Client: The target is a DUF507 domain-containing protein from Candidatus Kerfeldbacteria.

Target sequence: MNGEYESRPDFLKNPGNRLAREIELIMTDVEKSDVPEILHAVTSEIPRVLDEALLSGALTDEQKSEMLRRISDIRQDAGRLPESDEKQMVMGAFRGIQARLGE

Starting minibinder: SAERRLYMRIRVELFRLDLWIFEQALNFLFRRIRRARTEEERERYRRKLIRLAERADRMMNEALAGSRSEEERRAKEELVREFRRFLERLREEV

The two are predicted to dock like this:
Amino acid sequence: MNGEYESRPDFLKNPGNRLAREIELIMTDVEKSDVPEILHAVTSEIPRVLDEALLSGALTDEQKSEMLRRISDIRQDAGRLPESDEKQMVMGAFRGIQARLGE
Amino acid sequence: SAERRLYMRIRVELFRLDLWIFEQALNFLFRRIRRARTEEERERYRRKLIRLAERADRMMNEALAGSRSEEERRAKEELVREFRRFLERLREEV
Repeated sequence: MNGEYESRPDFLKNPGNRLAREIELIMTDVEKSDVPEILHAVTSEIPRVLDEALLSGALTDEQKSEMLRRISDIRQDAGRLPESDEKQMVMGAFRGIQARLGE
Repeated sequence: SAERRLYMRIRVELFRLDLWIFEQALNFLFRRIRRARTEEERERYRRKLIRLAERADRMMNEALAGSRSEEERRAKEELVREFRRFLERLREEV
């Protein structure tokens, strides 16, 4: 608690900190829905480790193609989910990951 | 229900993908360590490898803790066991 309240007035005045707080609240709300782990994985965890791998040059073209195939399979399963705003967020996040790989 | 099982399958498959990406990045760093020409270069890659392995460990613990059912936890535990075998082999070679 102390660290978060240490600069409470500054936190509220700083646009970057307000944005970070808003993202945290969205992620908390997602965790309460039917797809919390899915949305977190496709919007945060996978992009983060993927960007690190891409920046380091760790992925060959063959590995990028394999990842695209795996993402496509998961995306097909995700497409079978009941229609919802959360589903659309997940589908959008998959497209974002695929775009990163197509570069 | 069929819907809940679909959600679980997607969560487990995303976890598998996450681990696969970590594995590729760790293999890459390991190869850089083996090919390093100076101790400074080797240590730089070793530090990156250790940090990345620690991130993978935290991610695995969070994924297990977030499991919604015993079936989901067991599926994830199987993947964790496979990944930890990979880490043990990597540690022995570094």

Consultant: Every structure and outcome here is a computed prediction, with no binding measurements behind it.

Client: Should I worry that serine in place of the binder's Asp18 might wreck binding?

Consultant: Binding is predicted to worsen, so the starting design remains the current lead. Asp18, on the binder's first helix, rests against the target's Glu45 and Ile46, while serine only grazes target Ile46 and Val49. The lost packing may outweigh any relief from charge repulsion with Glu45.

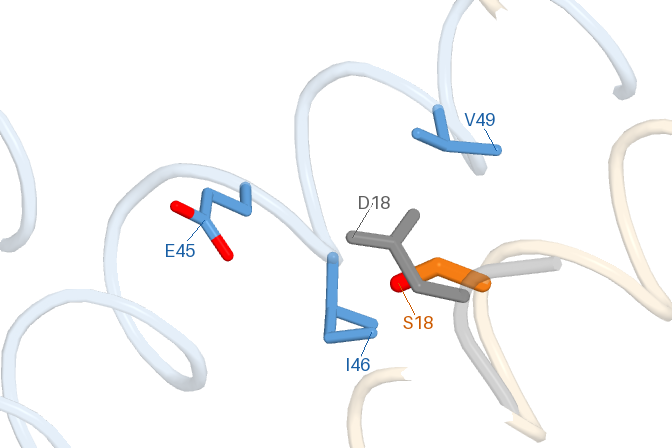
Serine in place of Asp18 near target Glu45, Ile46 and Val49, with the old side chain gray, the new orange and the target blue. These views use one predicted model apiece and draw its polar contacts as dashes; the text counts only contacts that most of the models share.

Client: With methionine in place of Ile10, arginine in place of Glu13 and phenylalanine in place of Arg68, is the binder stronger or weaker?

Consultant: Much weaker, by prediction, with no dependable placement on the target. In the current lead, first-helix Ile10 nestles among target Ile38, Asp77, Ala78 and Leu81, and Glu13 meets target Ile74. Arg68, in a loop, hydrogen-bonds to the target's Ser33 backbone. No single mutation can be blamed.

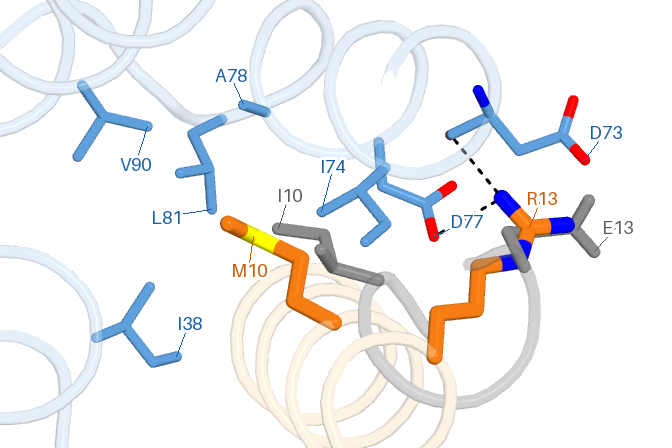
Methionine in place of Ile10 and arginine in place of Glu13, near target Ile38, Ile74 and Asp77.

Client: Does lysine in place of Ile21 do anything to binding?

Consultant: Yes, predicted binding falls sharply, and no convincing complex forms. Ile21, on the first helix, lies against the target's Val49 and Met67, an oily surface that probably cannot accommodate a charge.

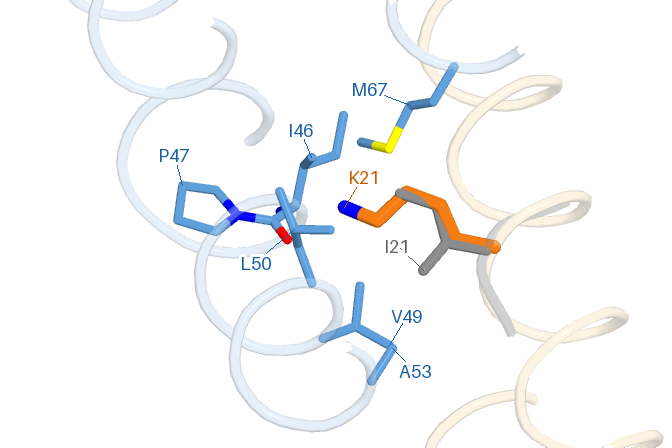
Lysine in place of Ile21, overlaid on the earlier pose near target Val49 and Met67.

Client: How does a mutant with valine in place of Ile10, glutamine in place of Arg11 and aspartate in place of Glu13 fare?

Consultant: Far worse in the model, which cannot place it reliably. All these first-helix side chains shorten, perhaps losing their reach to target Ile38, Glu37 and Ile74, but their effects cannot be separated.

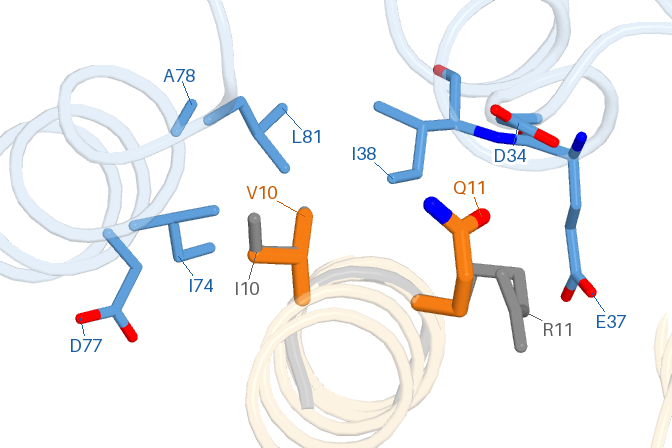
Valine in place of Ile10 and glutamine in place of Arg11, overlaid on the earlier pose near target Glu37 and Ile38.

Client: Is the mutant with glutamine in place of Leu17 worse than the current lead?

Consultant: Yes, it is predicted to be far worse, with no trustworthy binding position. Leu17, midway along the first helix, contacts target Met67, Arg70 and Ile74. Burying a polar amide there is probably costly.

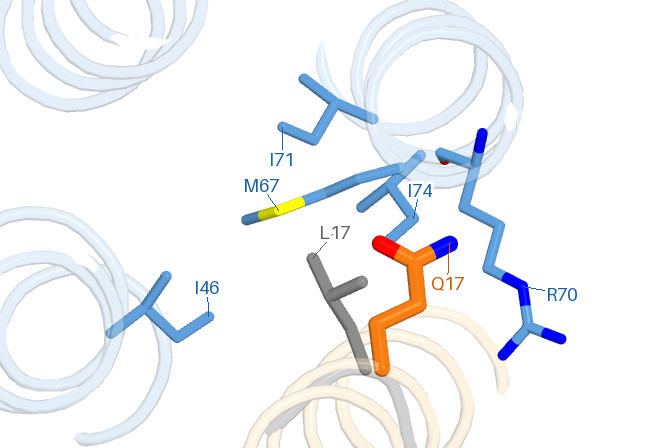
Glutamine in place of Leu17, overlaid on the earlier pose near target Met67, Arg70 and Ile74.

Client: Does asparagine in place of Ile10 make the binder stick better?

Consultant: No, computed binding is much worse, and the docking becomes uncertain. This mutation stands alone, so it suggests that the pocket formed by target Ile38, Ala78 and Leu81 needs a nonpolar occupant.

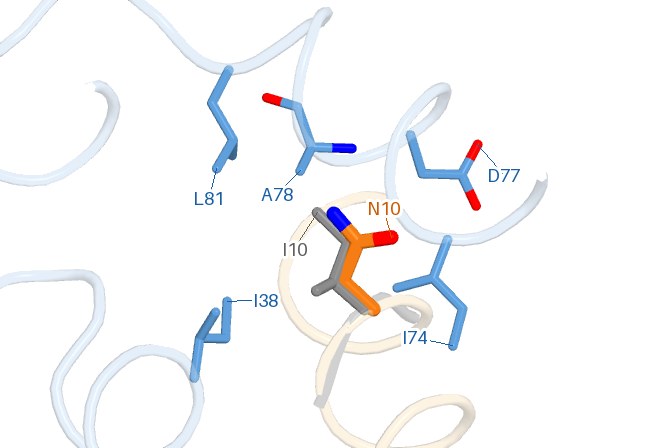
Asparagine in place of Ile10, overlaid on the earlier pose near target Ile38, Ala78 and Leu81.

Client: I'm worried methionine in place of Trp20 might ruin binding. Should I be?

Consultant: No, a large gain is predicted, making this the current lead. On the first helix, tryptophan spans target Gln63, Glu66, Met67 and Arg70; methionine keeps only Met67 and Arg70. Nearby, binder Leu17 trades target Arg70 and Ile74 for Ile71. A slimmer, flexible side chain may let the helix seat better.

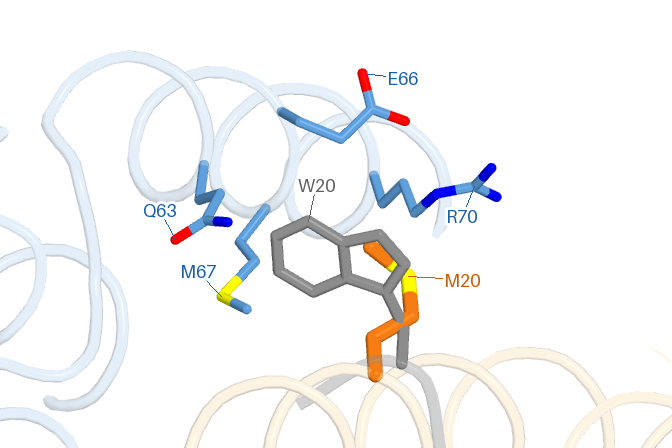
Methionine in place of Trp20, beside target Gln63, Glu66, Met67 and Arg70.

Client: Would you call the binder stronger or weaker with glutamate in place of Arg55?

Consultant: Weaker, in the prediction. Arg55, on the second helix, forms a salt bridge with target Glu52 but sits near the like-charged Arg48. Glutamate pairs with Arg48 instead, while binder Arg51 takes over Glu52. Those favorable-looking contacts don't explain the decline.

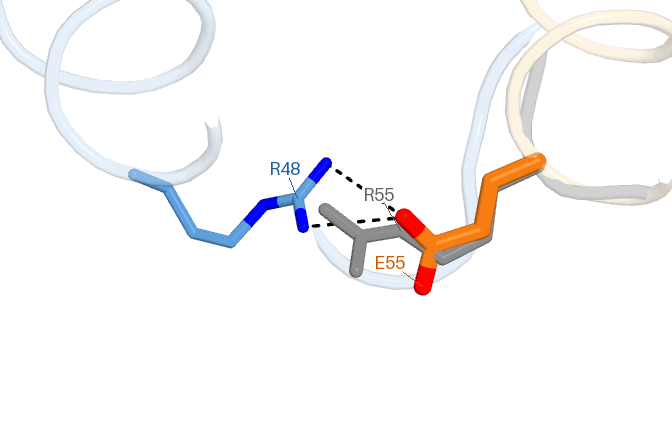
Glutamate in place of Arg55 near target Arg48, with the old binder overlaid on the new pose.

Client: Do glutamine in place of Tyr7, lysine in place of Arg58 and leucine in place of Met59 affect binding?

Consultant: Yes, they greatly weaken modelled binding, leaving no credible arrangement. First-helix Tyr7 covers target Asp34, Val35, Ile38 and Leu81. On the second helix, Met59 meets target Glu45, and Arg58 has no consistent partner. Losing the aromatic ring is a plausible but unproven cause.

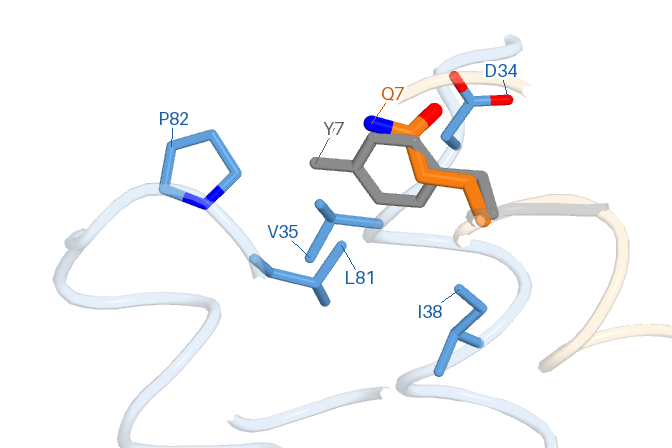
Glutamine in place of Tyr7, overlaid on the earlier pose near target Val35, Ile38 and Leu81.

Client: How do lysine in place of Tyr7, tryptophan in place of Met20 and tyrosine in place of Phe28 compare with the current lead?

Consultant: That mutant is predicted to fare far worse. Lys7 keeps target Ile38 and Leu81 but loses Asp34 and Val35. Tyr28, late in the first helix, adds a hydrogen bond to the target's Ser56 backbone. Restoring Trp20 undoes a large gain, so the loss cannot simply be assigned to lysine.

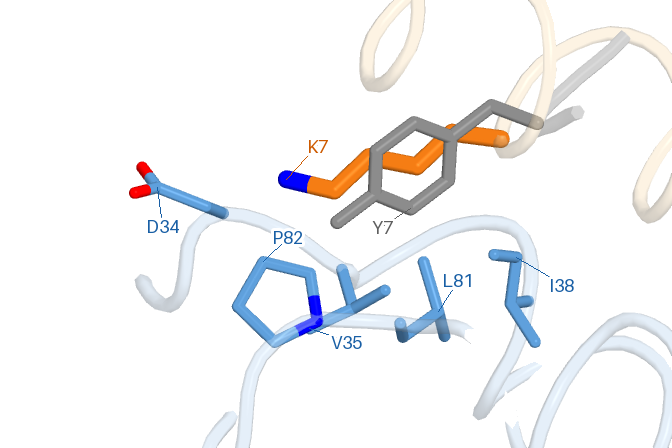
Lysine in place of Tyr7, near target Asp34, Val35, Ile38 and Leu81.

Client: Is binding worse with arginine in place of Leu52?

Consultant: Yes, it is expected to be. At this second-helix position, either side chain only brushes the target's Glu52, and arginine gains no salt bridge. Binder Asp18 also loses target Ile46, though the cause of the decline is unclear.

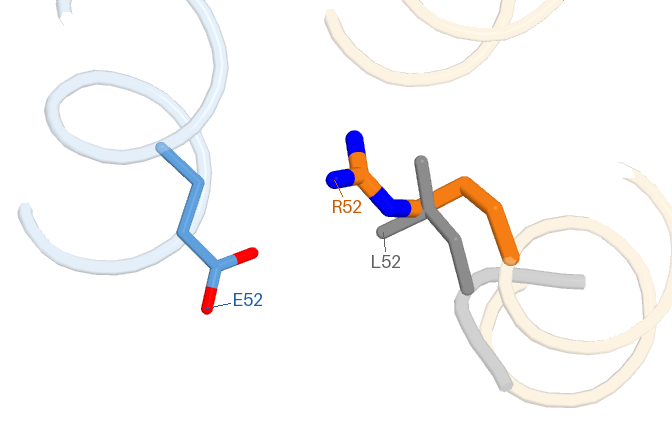
Arginine in place of Leu52, near target Glu52.

Client: Does lysine in place of Arg68 improve the binder's hold?

Consultant: Yes, predicted binding improves, and this becomes the current lead. Lysine gives up the loop arginine's hydrogen bond to target Ser33 and salt bridges with Asp34 and Glu37. However, binder Arg4 gains a salt bridge with Asp34, and binder Arg11 hydrogen-bonds to that residue's backbone, so the benefit may be indirect.

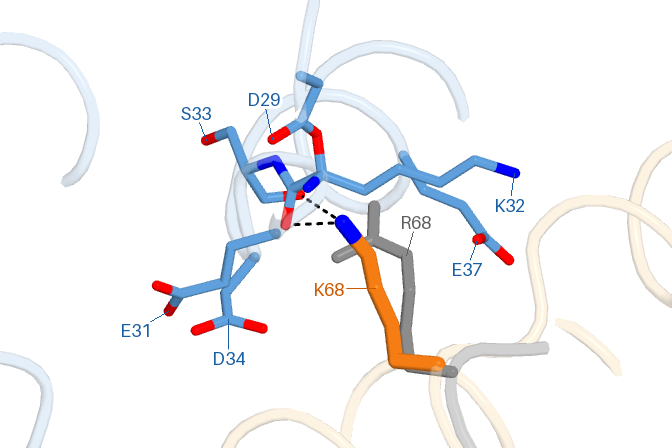
Lysine in place of Arg68, near target Ser33, Asp34 and Glu37.

Client: Should I fear for binding with tyrosine in place of Phe22, leucine in place of Ala25 and arginine in place of Gly66?

Consultant: No, the model favors this mutant, which becomes the current lead. On the first helix, Tyr22 keeps target Val49 and adds a hydrogen bond to Glu45, while Leu25 settles against target Glu52 and Ala53, where alanine made little contact. Second-helix Arg66 leans on target Glu37. Any of them could contribute.

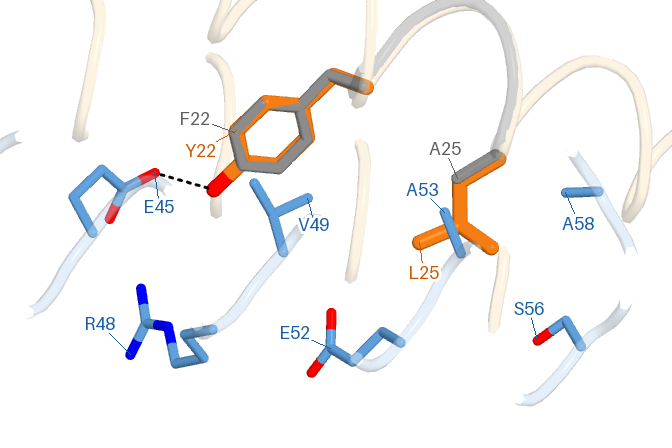
Leucine in place of Ala25 and tyrosine in place of Phe22, near target Glu45, Val49, Glu52 and Ala53.

Client: Is it stronger or weaker with glutamine in place of Arg11, proline in place of Arg16 and alanine in place of Met59?

Consultant: Much weaker, by prediction, and the binder shifts. Gln11 keeps target Glu37 but loses Ile38 and the salt bridge with Asp34. Proline removes a like charge near target Arg70 but may distort the first helix. Position 59 only skims target Glu45 either way. The blame cannot be apportioned.

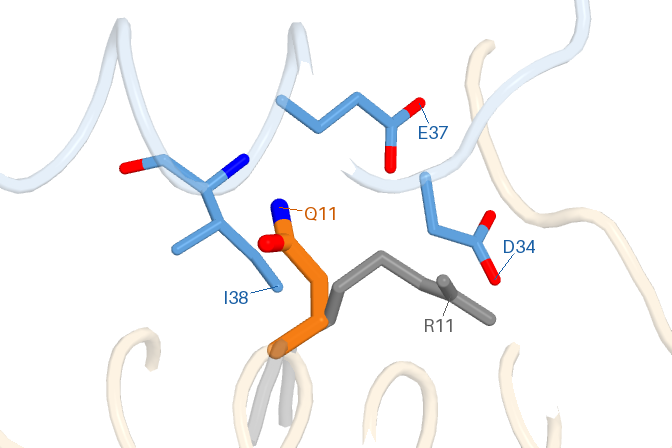
Glutamine in place of Arg11, near target Asp34, Glu37 and Ile38.

Client: Does phenylalanine in place of Ile21 change anything?

Consultant: Yes, it weakens computed binding. The ring retains target Val49, Leu50 and Met67 and also reaches Ile46, Leu59 and Leu101, yet may be too bulky. Together with the lysine result, that suggests this site selects for both greasiness and shape.

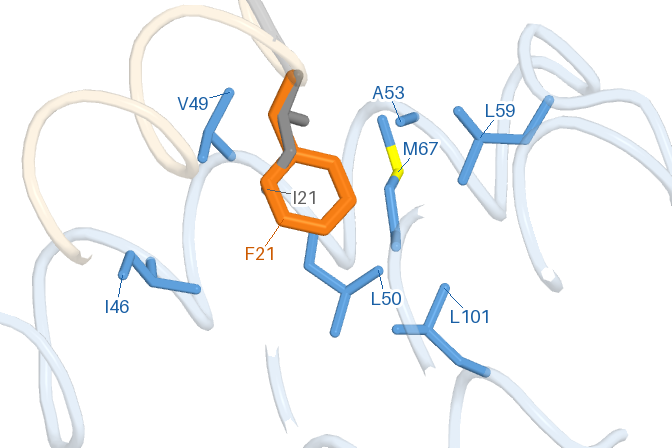
Phenylalanine in place of Ile21, among target Ile46, Val49, Leu50 and Met67.

Client: How does leucine in place of Phe28 fare?

Consultant: About equally, in the prediction, so the current lead stays. Both side chains rest on the target's Ser56 and Ala58, suggesting that an aromatic ring is unnecessary here.

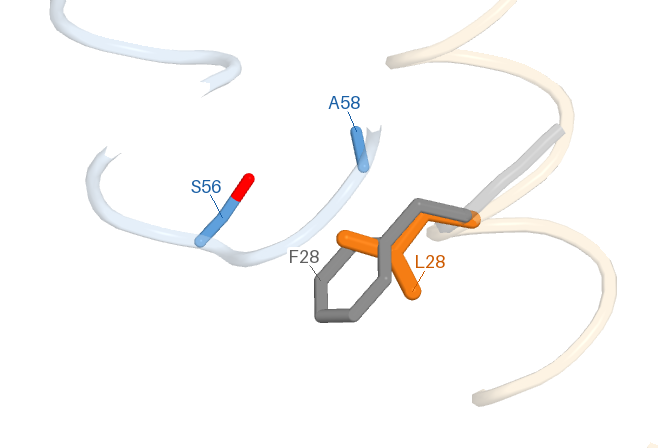
Leucine in place of Phe28, beside target Ser56 and Ala58.

Client: Is the mutant with arginine in place of Lys68 worse?

Consultant: No, it is predicted to be equivalent, and lysine stays. Arginine forms a salt bridge with target Asp34, which lysine only grazes, without evident benefit. Lysine's earlier advantage may depend on the surrounding sequence.

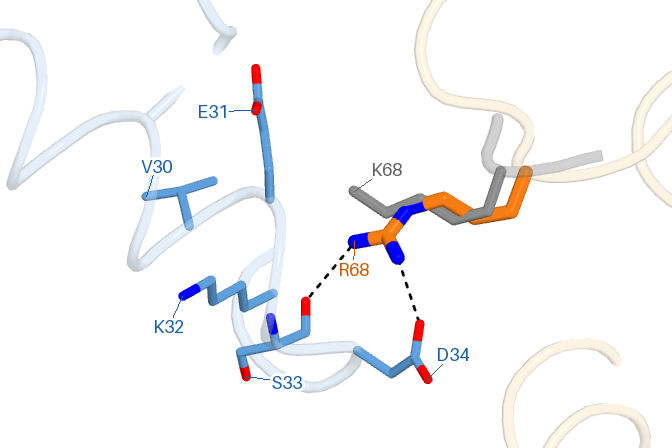
Arginine in place of Lys68, near target Ser33 and Asp34.

Client: In the current lead, does glutamate in place of Arg55 help it stick?

Consultant: No, predicted binding stays roughly level, and arginine is retained. Again the salt bridge moves from target Glu52 to Arg48, with binder Arg51 picking up Glu52. Binder Tyr22 now hydrogen-bonds to Arg48, which might explain why the swap costs less than before.

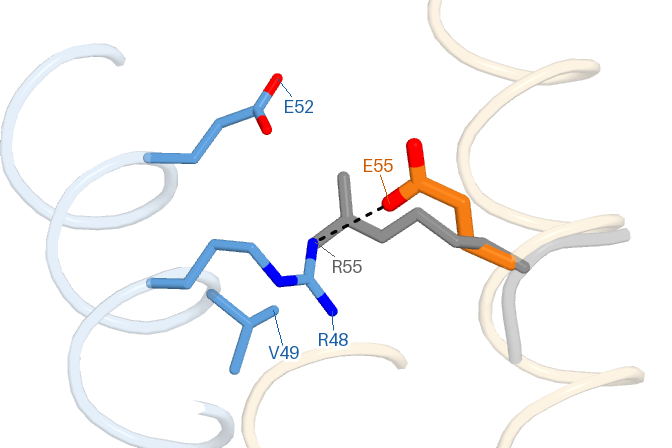
Glutamate in place of Arg55, near target Arg48, Val49 and Glu52.

Client: Which design comes out best?

Consultant: The one carrying Met20, Tyr22, Leu25, Arg66 and Lys68, predicted to bind far better than the start, with a confidently modelled interface.

Its sequence: SAERRLYMRIRVELFRLDLMIYEQLLNFLFRRIRRARTEEERERYRRKLIRLAERADRMMNEALARSKSEEERRAKEELVREFRRFLERLREEV

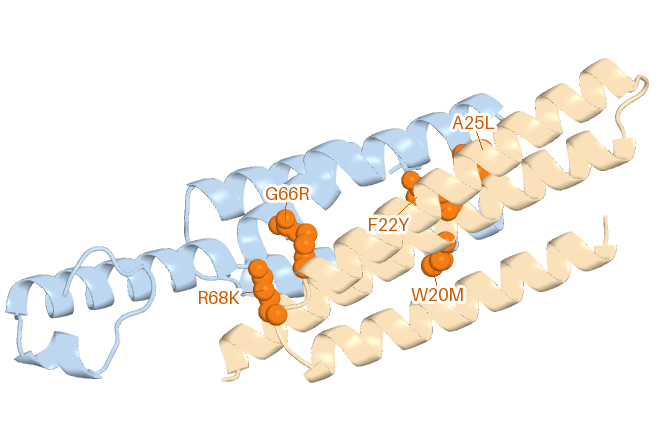
The final complex, with the target pale blue, the binder pale orange and side chains that differ from the start as orange spheres.

Client: What does this target want from a binder?

Consultant: The predictions favor a nonpolar stripe along the binder's first helix: Ile10 against target Ile38 and Leu81, Leu17 against Met67 and Ile71, and Ile21 against Val49 and Leu50. Tyr7 and Leu14 extend that stripe, though neither is tested alone. Methionine is strongly preferred to tryptophan at binder position 20, while position 28 accepts leucine or phenylalanine.

Around the stripe, the predictions favor keeping binder Asp18 over serine and Leu52 over arginine, and adding Tyr22, Leu25 and Arg66 as a group. Binder Arg9, Arg11 and Glu13 offer complementary charges to target Asp77, Asp34 and Arg70. Avoid polar or charged side chains at positions 10, 17 and 21, extra bulk at 21, and probably proline within the helix. Added contacts or salt bridges alone do not ensure better predicted binding.